Mutations in a minibinder against a DUF3303 domain-containing protein

Target, a DUF3303 domain-containing protein from Methanosarcina: MLLLDITTFELEDSVKVFKRWEQVESKGSPKGLKVVNQWFDAGGGRIITVYDVESIKDYVTYNFSFTDLCHVEVFPVIGAEEFKKFASKCMKNLA
Starting binder, 64 residues: RRRLRRRLRRLARWIKRRVREVSGQDDEEGIDRFVDAAAILIGLGVEDDEIEDIIDDLIRNYYN

Folding the sequences together gives this model.
Amino acid sequence: MLLLDITTFELEDSVKVFKRWEQVESKGSPKGLKVVNQWFDAGGGRIITVYDVESIKDYVTYNFSFTDLCHVEVFPVIGAEEFKKFASKCMKNLA
Amino acid sequence: RRRLRRRLRRLARWIKRRVREVSGQDDEEGIDRFVDAAAILIGLGVEDDEIEDIIDDLIRNYYN
């Protein structure tokens, strides 16, 4: 399952956030969570990540390490190819 | 919306009680973090039973 995570933090907290991220990364990723892609806002204060998770528990357990420093908006997403397959199936059912 | 707010209030009361049971104190900062995690799980469409299971694991790991 793909989750889009938009994480924000105050710019004055940037060093704390990056230090926390290094600590979490040094412990290794949970088995049920993979980073598919990740972008850092060039102006700071925002990180956008796509996770592929086996369960929502895997995501929340990982994200909990950041909740004292960061705010998160998260929602499920599907890739463009998966969406095209879904859209084609829906068009056939309307015929 | 009213149903989702009601769910979160119930979970928040449960979290307060569970934190006190596990930690021996009213850790308001920790409670706020667990309530935030519960709100995320509600937004992702997770049922209350599973939310409680996940949050209970977080609480136990946080204080032990």
């Amino acid at each position: 399952m793909l989750l889009l995570d938009i994480t924000t933090f105050e710019l004055e907290d940037s060093v704390k956030v990056f230090k926390r991220w290094e600590q979490v990364e040094s412990k290794g990723s949970p088995k049920g969570l993979k980073v598919v892609n990740q972008w850092f806002d060039a102006g700071g204060g925002r990180i956008i990540t796509v996770y592929d998770v086996e369960s929502i528990k895997d995501y929340v357990t990982y994200n909990f390490s950041f909740t004292d420093l960061c705010h998160v908006e998260v929602f499920p997403v599907i890739g463009a190819e998966e969406f095209k397959k879904f859209a084609s199936k829906c068009m056939k059912n309307l015929a | 919306r009213r149903r989702l707010r009601r769910r979160l209030r119930r979970l928040a009361r449960w979290i307060k009680r569970r934190v006190r049971e596990v930690s021996g104190q009213d850790d308001e900062e920790g409670i706020d973090r667990f309530v935030d995690a519960a709100a995320i799980l509600i937004g992702l469409g997770v049922e209350d039973d599973e939310i409680e299971d996940i949050i209970d694991d977080l609480i136990r790991n946080y204080y032990n």

The structures and binding effects described here are computed, not measured; plausible as they are, they remain predictions only.

1. Binder residue F34 sits on helix 2 and Y62 on helix 3, and both rest against the same target residue, F64. A mutant carries F34Y, which adds a hydroxyl to the ring, and Y62W, which swaps in a larger aromatic. Would F34Y plus Y62W tighten or loosen the predicted grip on the target? Loosen it, according to the model. Y34 stays against target F64, but W62 no longer holds any steady contact with the target. Losing one of the two aromatic partners of F64 is a likely reason, though the pair cannot say how much each mutation contributes. The starting design remains the incumbent.

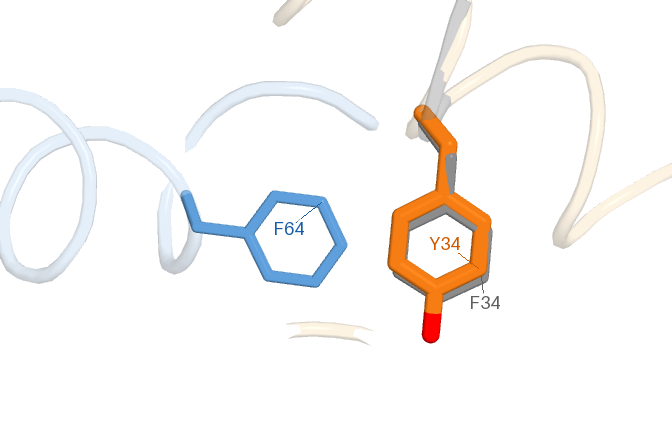
Close-up of F34Y beside target residue F64, with the old side chain in gray, the new one in orange and the target in blue. The close-ups each come from a single predicted structure, whose polar contacts are dashed; the text goes by what most predictions agree on, which may be fewer bonds.

2. The next mutant combines R10P on helix 1 with A37S on helix 2. R10 has no steady contact with the target, while A37 only grazes target V60 and F64. Is it correct to say that the R10P, A37S mutant is predicted to outperform the incumbent in binding the target? Correct; it is modelled as the better binder. P10 still touches nothing on the target. S37 keeps its light contacts and adds another to target T67, where a small polar side chain plausibly suits a polar neighbor. That is only a partial account, since the contacts are silent on what R10P does. Both mutations are carried forward in the new incumbent.

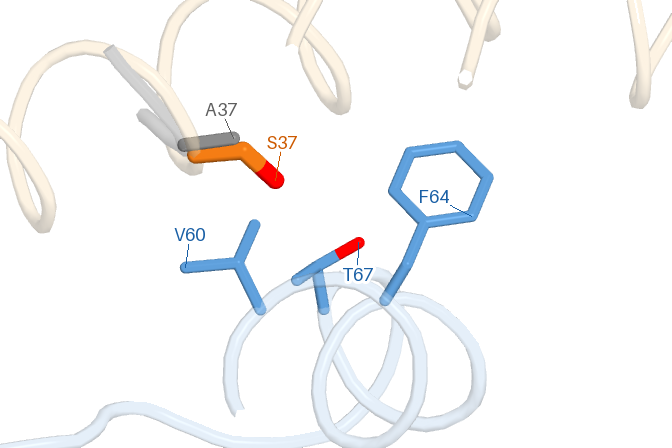
Close-up of A37S with target residues V60, F64 and T67.

3. L41 on helix 2 packs against target V60, and I54 on helix 3 packs against target K57. A mutant enlarges both, with L41F and I54F. Tag its predicted binding with one of: better, worse, tie. Worse, and by a large margin. F41 reaches target I56 as well as V60, and F54 stays on K57. Elsewhere, R33 gains packing on target T67 and I40 on target Y59, but D57 loses its packing on K57 and L58 its packing on F64. The two bulky rings may push neighboring side chains out of place, so that added contact at one spot costs contact at another. The incumbent stands.

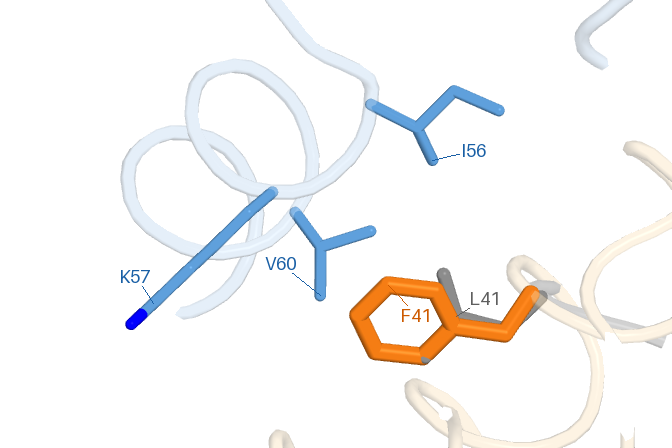
Close-up of L41F with target residues I56, K57 and V60.

4. Position 41 comes up again, this time made smaller. The mutant pairs L41A, which trims the side chain that packs on target V60, with V35I, at a helix 2 position without steady target contact. Explain whether it is predicted to gain or lose affinity for the target compared with the incumbent. It gains affinity in the model. A41 keeps only a slight contact with V60, and I35 still has none, yet the neighbors do more: R33 forms a salt bridge with target D68, L44 packs on Y59, and I54 packs on V60. A smaller residue at 41 may let these side chains settle closer, although V35I could also contribute. Both mutations join the incumbent.

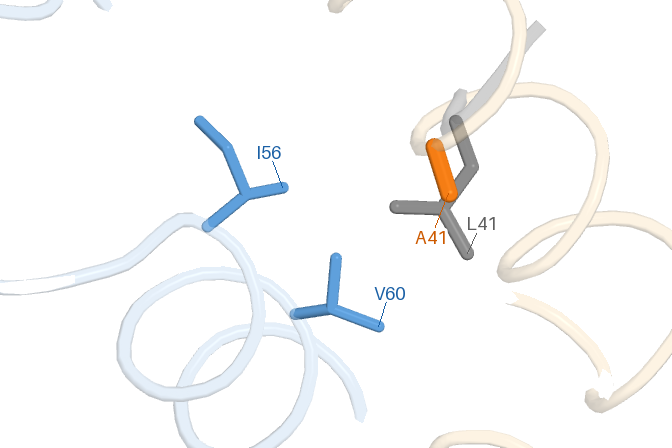
Close-up of L41A with target residues I56 and V60.

5. R1 lies in the loop at the start of the binder and makes no steady contact with the target. R1N replaces its long, positively charged side chain with a shorter, neutral one. Would R1N tighten or loosen the predicted grip on the target? Neither, likely; the two designs are modelled as about equal. N1 makes no steady contact either, so the simplest inference is that this position is too far from the interface for its charge to matter much. The incumbent is unchanged.

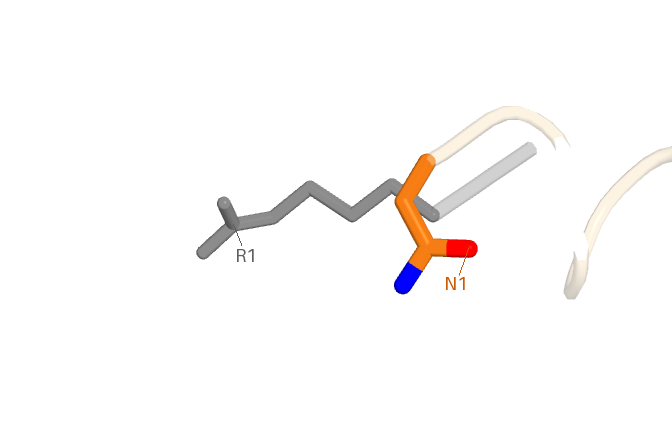
Close-up of R1N, where no target residue is close enough to be drawn.

6. L44 on helix 2 packs against four target residues, I56, Y59, V74 and F75, while L58 on helix 3 packs against target T61 and F64. A mutant keeps both positions hydrophobic but changes their shape, with L44M and L58F. Is it correct to say that it is predicted to outperform the incumbent in binding the target? Incorrect; it is expected to do far worse. The model cannot place either new side chain with confidence, so there are no new contacts to interpret. The longer, more flexible methionine and the bulkier phenylalanine may fit less well than the leucines, but which of them does the harm is unresolved. The incumbent is kept.

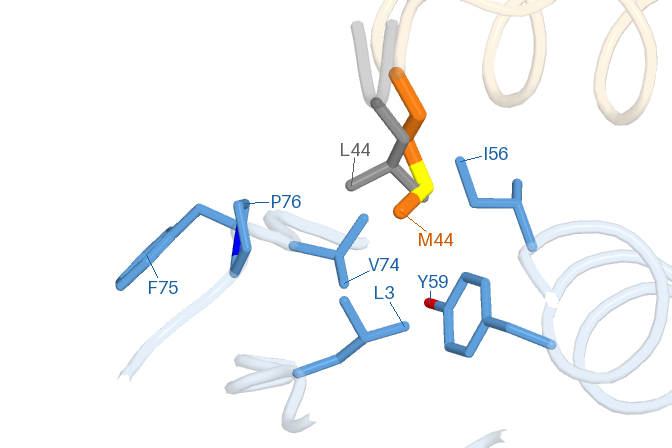
Close-up of L44M with target residues L3, I56, Y59, V74, F75 and P76.

7. R3, near the start of helix 1, has no steady contact with the target. R3E reverses its charge from positive to negative. Tag the predicted binding of the R3E mutant with one of: better, worse, tie. Tie. E3 is as far from steady contact as R3 was. Even a full charge reversal seems to matter little here, presumably because no target residue is near enough to respond strongly. The incumbent does not change.

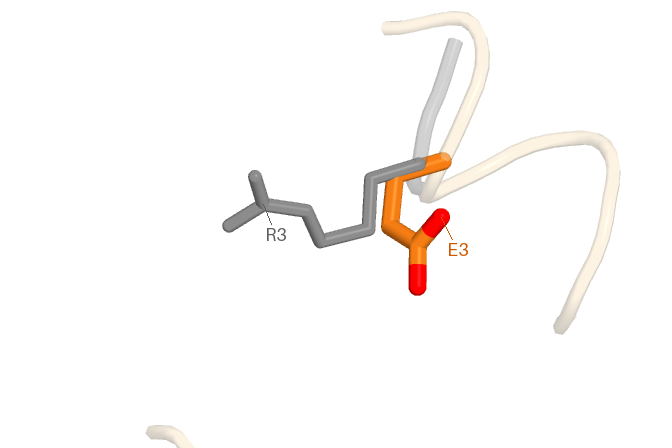
Close-up of R3E, where no target residue is close enough to be drawn.

8. D36 on helix 2 touches target T67 only lightly, and L58 on helix 3 packs on target T61 and F64. The mutant carries D36Q, which exchanges a charged group for a neutral amide, and L58E, which puts a charge where a hydrophobic side chain was. Explain whether it is predicted to gain or lose affinity for the target compared with the incumbent. It loses affinity, and heavily. The side chain of Q36 does form a hydrogen bond to the backbone of T67, but E58 keeps only F64 and gives up T61. A negative charge set against the aromatic F64 is a plausible cause, though D36Q is not tested separately. The incumbent stays.

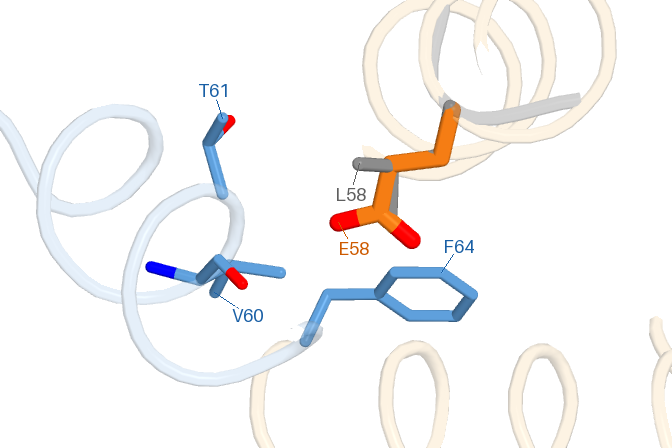
Close-up of L58E with target residues V60, T61 and F64.

9. R3E returns, now with G30A near the start of helix 2. Neither R3 nor G30 has steady contact with the target. Alanine generally favors a helix more than glycine does, so the second mutation might act on the binder's own fold. Would R3E plus G30A tighten or loosen the predicted grip on the target? Neither, likely; the mutant is modelled as level with the incumbent. E3 and A30 both remain without steady target contact, which fits the flat result. The incumbent holds its place.

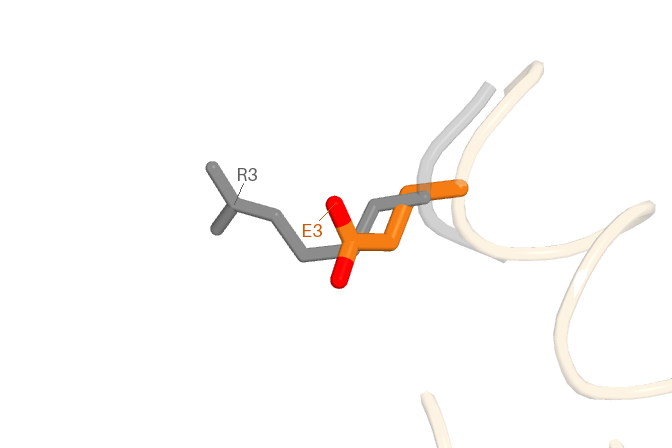
Close-up of R3E in the mutant that also carries G30A, with no target residue close enough to be drawn.

10. F34 packs on target F64, and D36, two residues along helix 2, lightly touches target T67. A mutant replaces them with F34Q and D36T. Is it correct to say that it is predicted to outperform the incumbent in binding the target? Incorrect; it is modelled as the weaker binder. Q34 still lies against F64, and T36 now packs more fully on T67. Contact alone therefore does not explain the drop. A polar amide is probably a poorer partner for the F64 ring than another aromatic ring, but D36T changes at the same time and may share the blame. The incumbent remains.

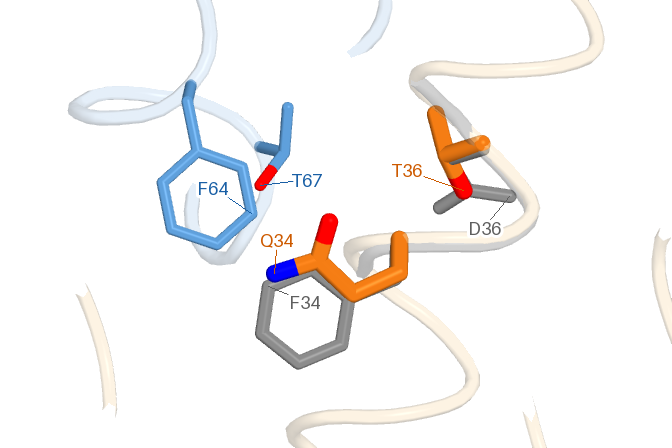
Close-up of F34Q and D36T with target residues F64 and T67.

11. Here D36E lengthens the acidic side chain that grazes target T67, and V46T alters the loop residue that packs on target I56. Threonine is close to valine in size but carries a hydroxyl. Tag the predicted binding of this mutant with one of: better, worse, tie. Tie. E36 lightly touches target H71 as well as T67, while T46 keeps only a slight contact with I56. A small gain at one position may offset a small loss at the other, or neither may matter; the pair cannot tell these apart. The incumbent is retained.

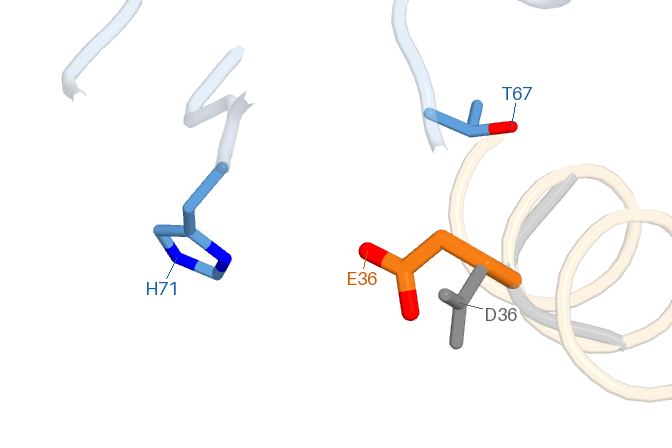
Close-up of D36E with target residues T67 and H71.

12. R33 on helix 2 is richly connected. Its side chain hydrogen-bonds to the backbone of target F64 and to T67, forms a salt bridge with D68, and packs on F64 and D68, although the like charge of target R20 is close by. Neighboring S37 lightly touches V60, F64 and T67. A mutant carries R33K and S37Q. Explain whether it is predicted to gain or lose affinity for the target compared with the incumbent. It loses a great deal. K33 keeps only its packing on F64, Q37 packs on V60 and F64, and I40 loses its contact with target V72. Lysine keeps the positive charge but offers fewer hydrogen bonds than arginine, so charge alone seems insufficient, with S37Q a possible accomplice. The incumbent stays.

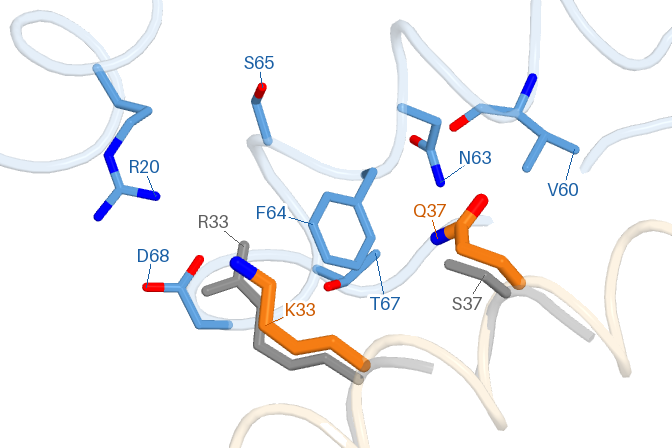
Close-up of R33K and S37Q with target residues R20, V60, N63, F64, S65, T67 and D68.

13. R33 is replaced again, this time by a hydrophobic residue. The mutant combines R33L with I40F, which enlarges a helix 2 side chain that packs on target V72. Would R33L plus I40F tighten or loosen the predicted grip on the target? Loosen it, and severely. Neither L33 nor F40 can be placed with confidence, so the new contacts are unknown. What is certain is that leucine cannot supply the charge or hydrogen bonds of arginine, and this probably hurts beside D68. The share due to I40F stays open. The incumbent is not replaced.

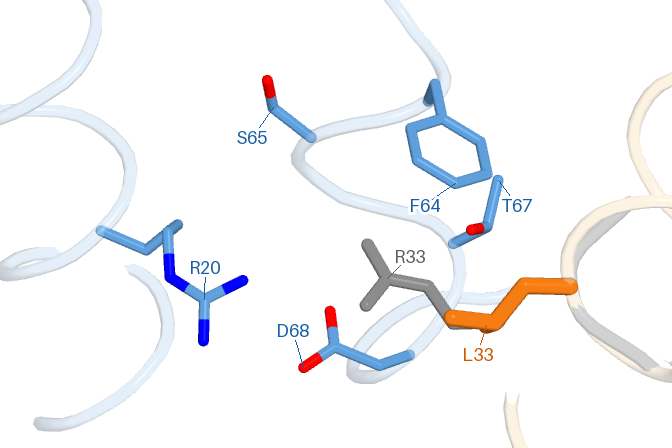
Close-up of R33L with target residues R20, F64, S65, T67 and D68.

14. L44 packs on target I56, Y59, V74 and F75, and I54 on helix 3 packs on target K57 and V60. A mutant carries L44K, which brings a positive charge into the hydrophobic contact, and I54A, which removes most of a side chain. Is it correct to say that it is predicted to outperform the incumbent in binding the target? Incorrect; it falls far behind in the model. Neither K44 nor A54 has a dependable position. A charged lysine is a poor match for such a largely nonpolar patch, and a short alanine gives up packing surface, so either or both could be responsible. The incumbent continues.

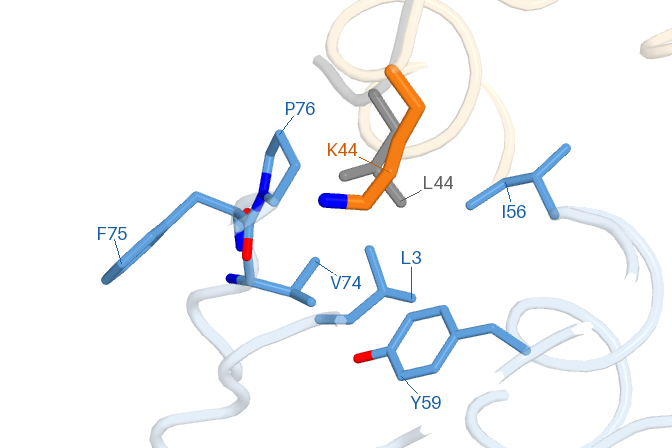
Close-up of L44K with target residues L3, I56, Y59, V74, F75 and P76.

15. K16 lies on helix 1 and has no steady contact with the target. K16R exchanges one positively charged side chain for another. Tag the predicted binding of the K16R mutant with one of: better, worse, tie. Tie. R16 makes no steady contact either, and the charge is the same, so little reason for a change is visible. The incumbent stands.

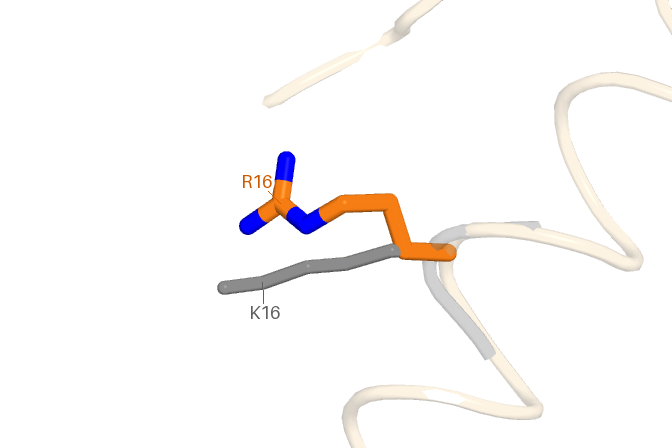
Close-up of K16R, where no target residue is close enough to be drawn.

16. V46, in the loop after helix 2, packs on target I56. V46A, made alone, shortens this side chain while keeping it nonpolar. Explain whether the mutant is predicted to gain or lose affinity for the target compared with the incumbent. It gains affinity. A46 still packs on I56, and helix 3 contributes more: D53 forms a salt bridge with target K57, and I54 adds I56 to its contacts. The smaller side chain may leave room for helix 3 to sit better, an inference that also fits the lack of gain with threonine, which is about as large as valine. V46A is carried into the new incumbent.

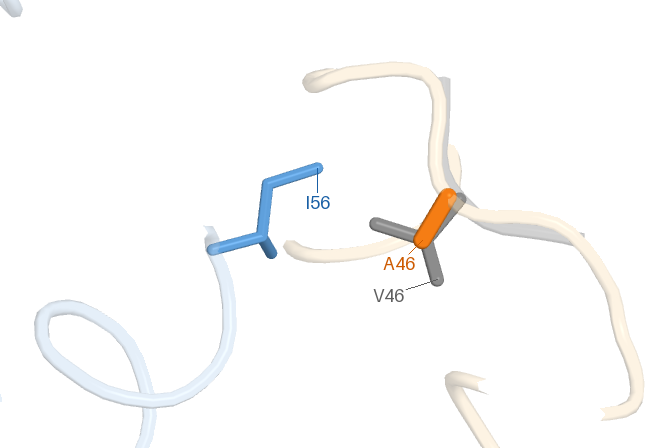
Close-up of V46A with target residue I56.

17. F34 still packs on target F64. F34V, made alone, keeps the position hydrophobic but removes the aromatic ring. Would F34V tighten or loosen the predicted grip on the target? Loosen it. V34 remains against F64, and D57 gains packing on target K57, but I54 loses its contact with I56. The smaller, non-aromatic side chain probably covers F64 less well than phenylalanine does. The incumbent keeps its phenylalanine.

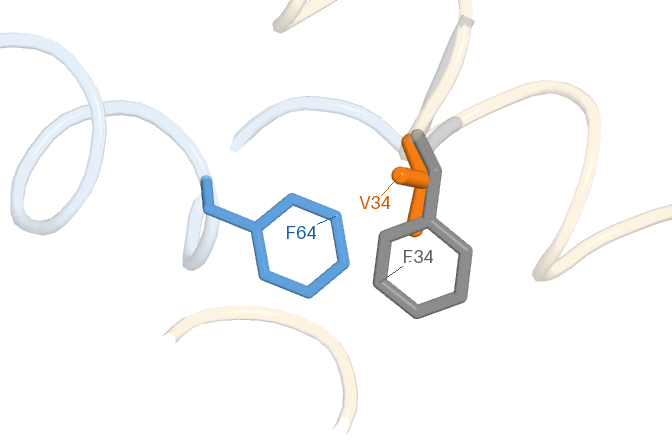
Close-up of F34V with target residue F64.

18. On helix 3, I54 packs on target I56, K57 and V60, and D57 forms a salt bridge with target K57. A mutant carries I54F and D57L. Is it correct to say that it is predicted to outperform the incumbent in binding the target? Incorrect; it is modelled as far worse. F54 keeps K57 and V60 but loses I56, L57 has no steady target contact, and the salt bridge between D53 and K57 disappears too. With both acidic partners of K57 gone, the loss of charge pairing is a likely factor, though the bulk of F54 may add to it. The incumbent is unchanged.

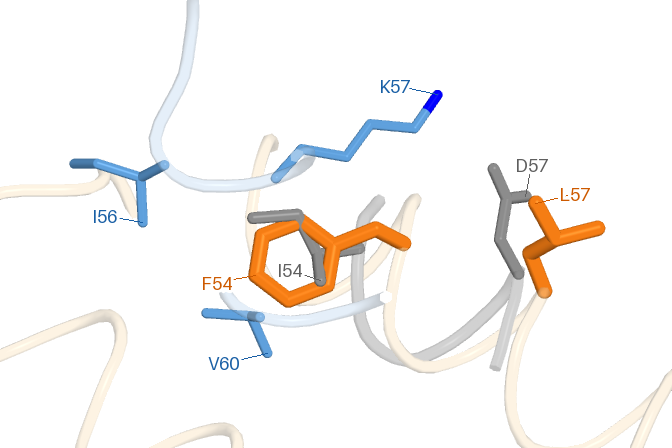
Close-up of I54F and D57L with target residues I56, K57 and V60.

The best design overall is therefore the V46A mutant, which also carries R10P, V35I, A37S and L41A. It is predicted to bind far better than the starting design.

Final design: RRRLRRRLRPLARWIKRRVREVSGQDDEEGIDRFIDSAAIAIGLGAEDDEIEDIIDDLIRNYYN

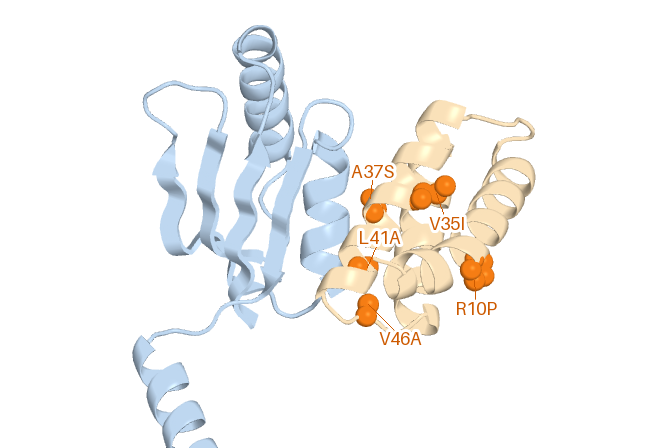
The whole final complex, with the target in pale blue, the binder in pale orange and the side chains that differ from the start shown as orange spheres.

What, then, does this target want from a binder? The predictions favor a nonpolar core with charged contacts around it. At 44, leucine serves the patch formed by target L3, I56, Y59, V74 and F75; methionine and lysine both appear in much weaker mutants, though always beside a second mutation. At 54, isoleucine suits I56, K57 and V60, while phenylalanine and alanine come with large losses, again in pairs. Leucine at 58 looks similarly hard to replace.

Target F64 favors an aromatic partner at 34. Valine alone weakens the predicted binding, and the mutants with tyrosine or glutamine there are also worse, though each carries another mutation. Arginine at 33 appears valuable for its combined charge and hydrogen bonding near F64, T67 and D68, since neither lysine nor leucine is a good stand-in in the pairs tried. Acidic residues at 53 and 57 suit the positive charge of K57.

Small residues seem best where the binder comes close without needing much contact of its own. Alanine at 46 helps by itself, and alanine at 41 and serine at 37 arrive in improved pairs. The predictions advise against bulky rings at 41 and 54 together, and against charge at 44 or 58. Changes at 1, 3 and 16, far from the target, are expected to make little difference, so effort is better spent on the residues that face it.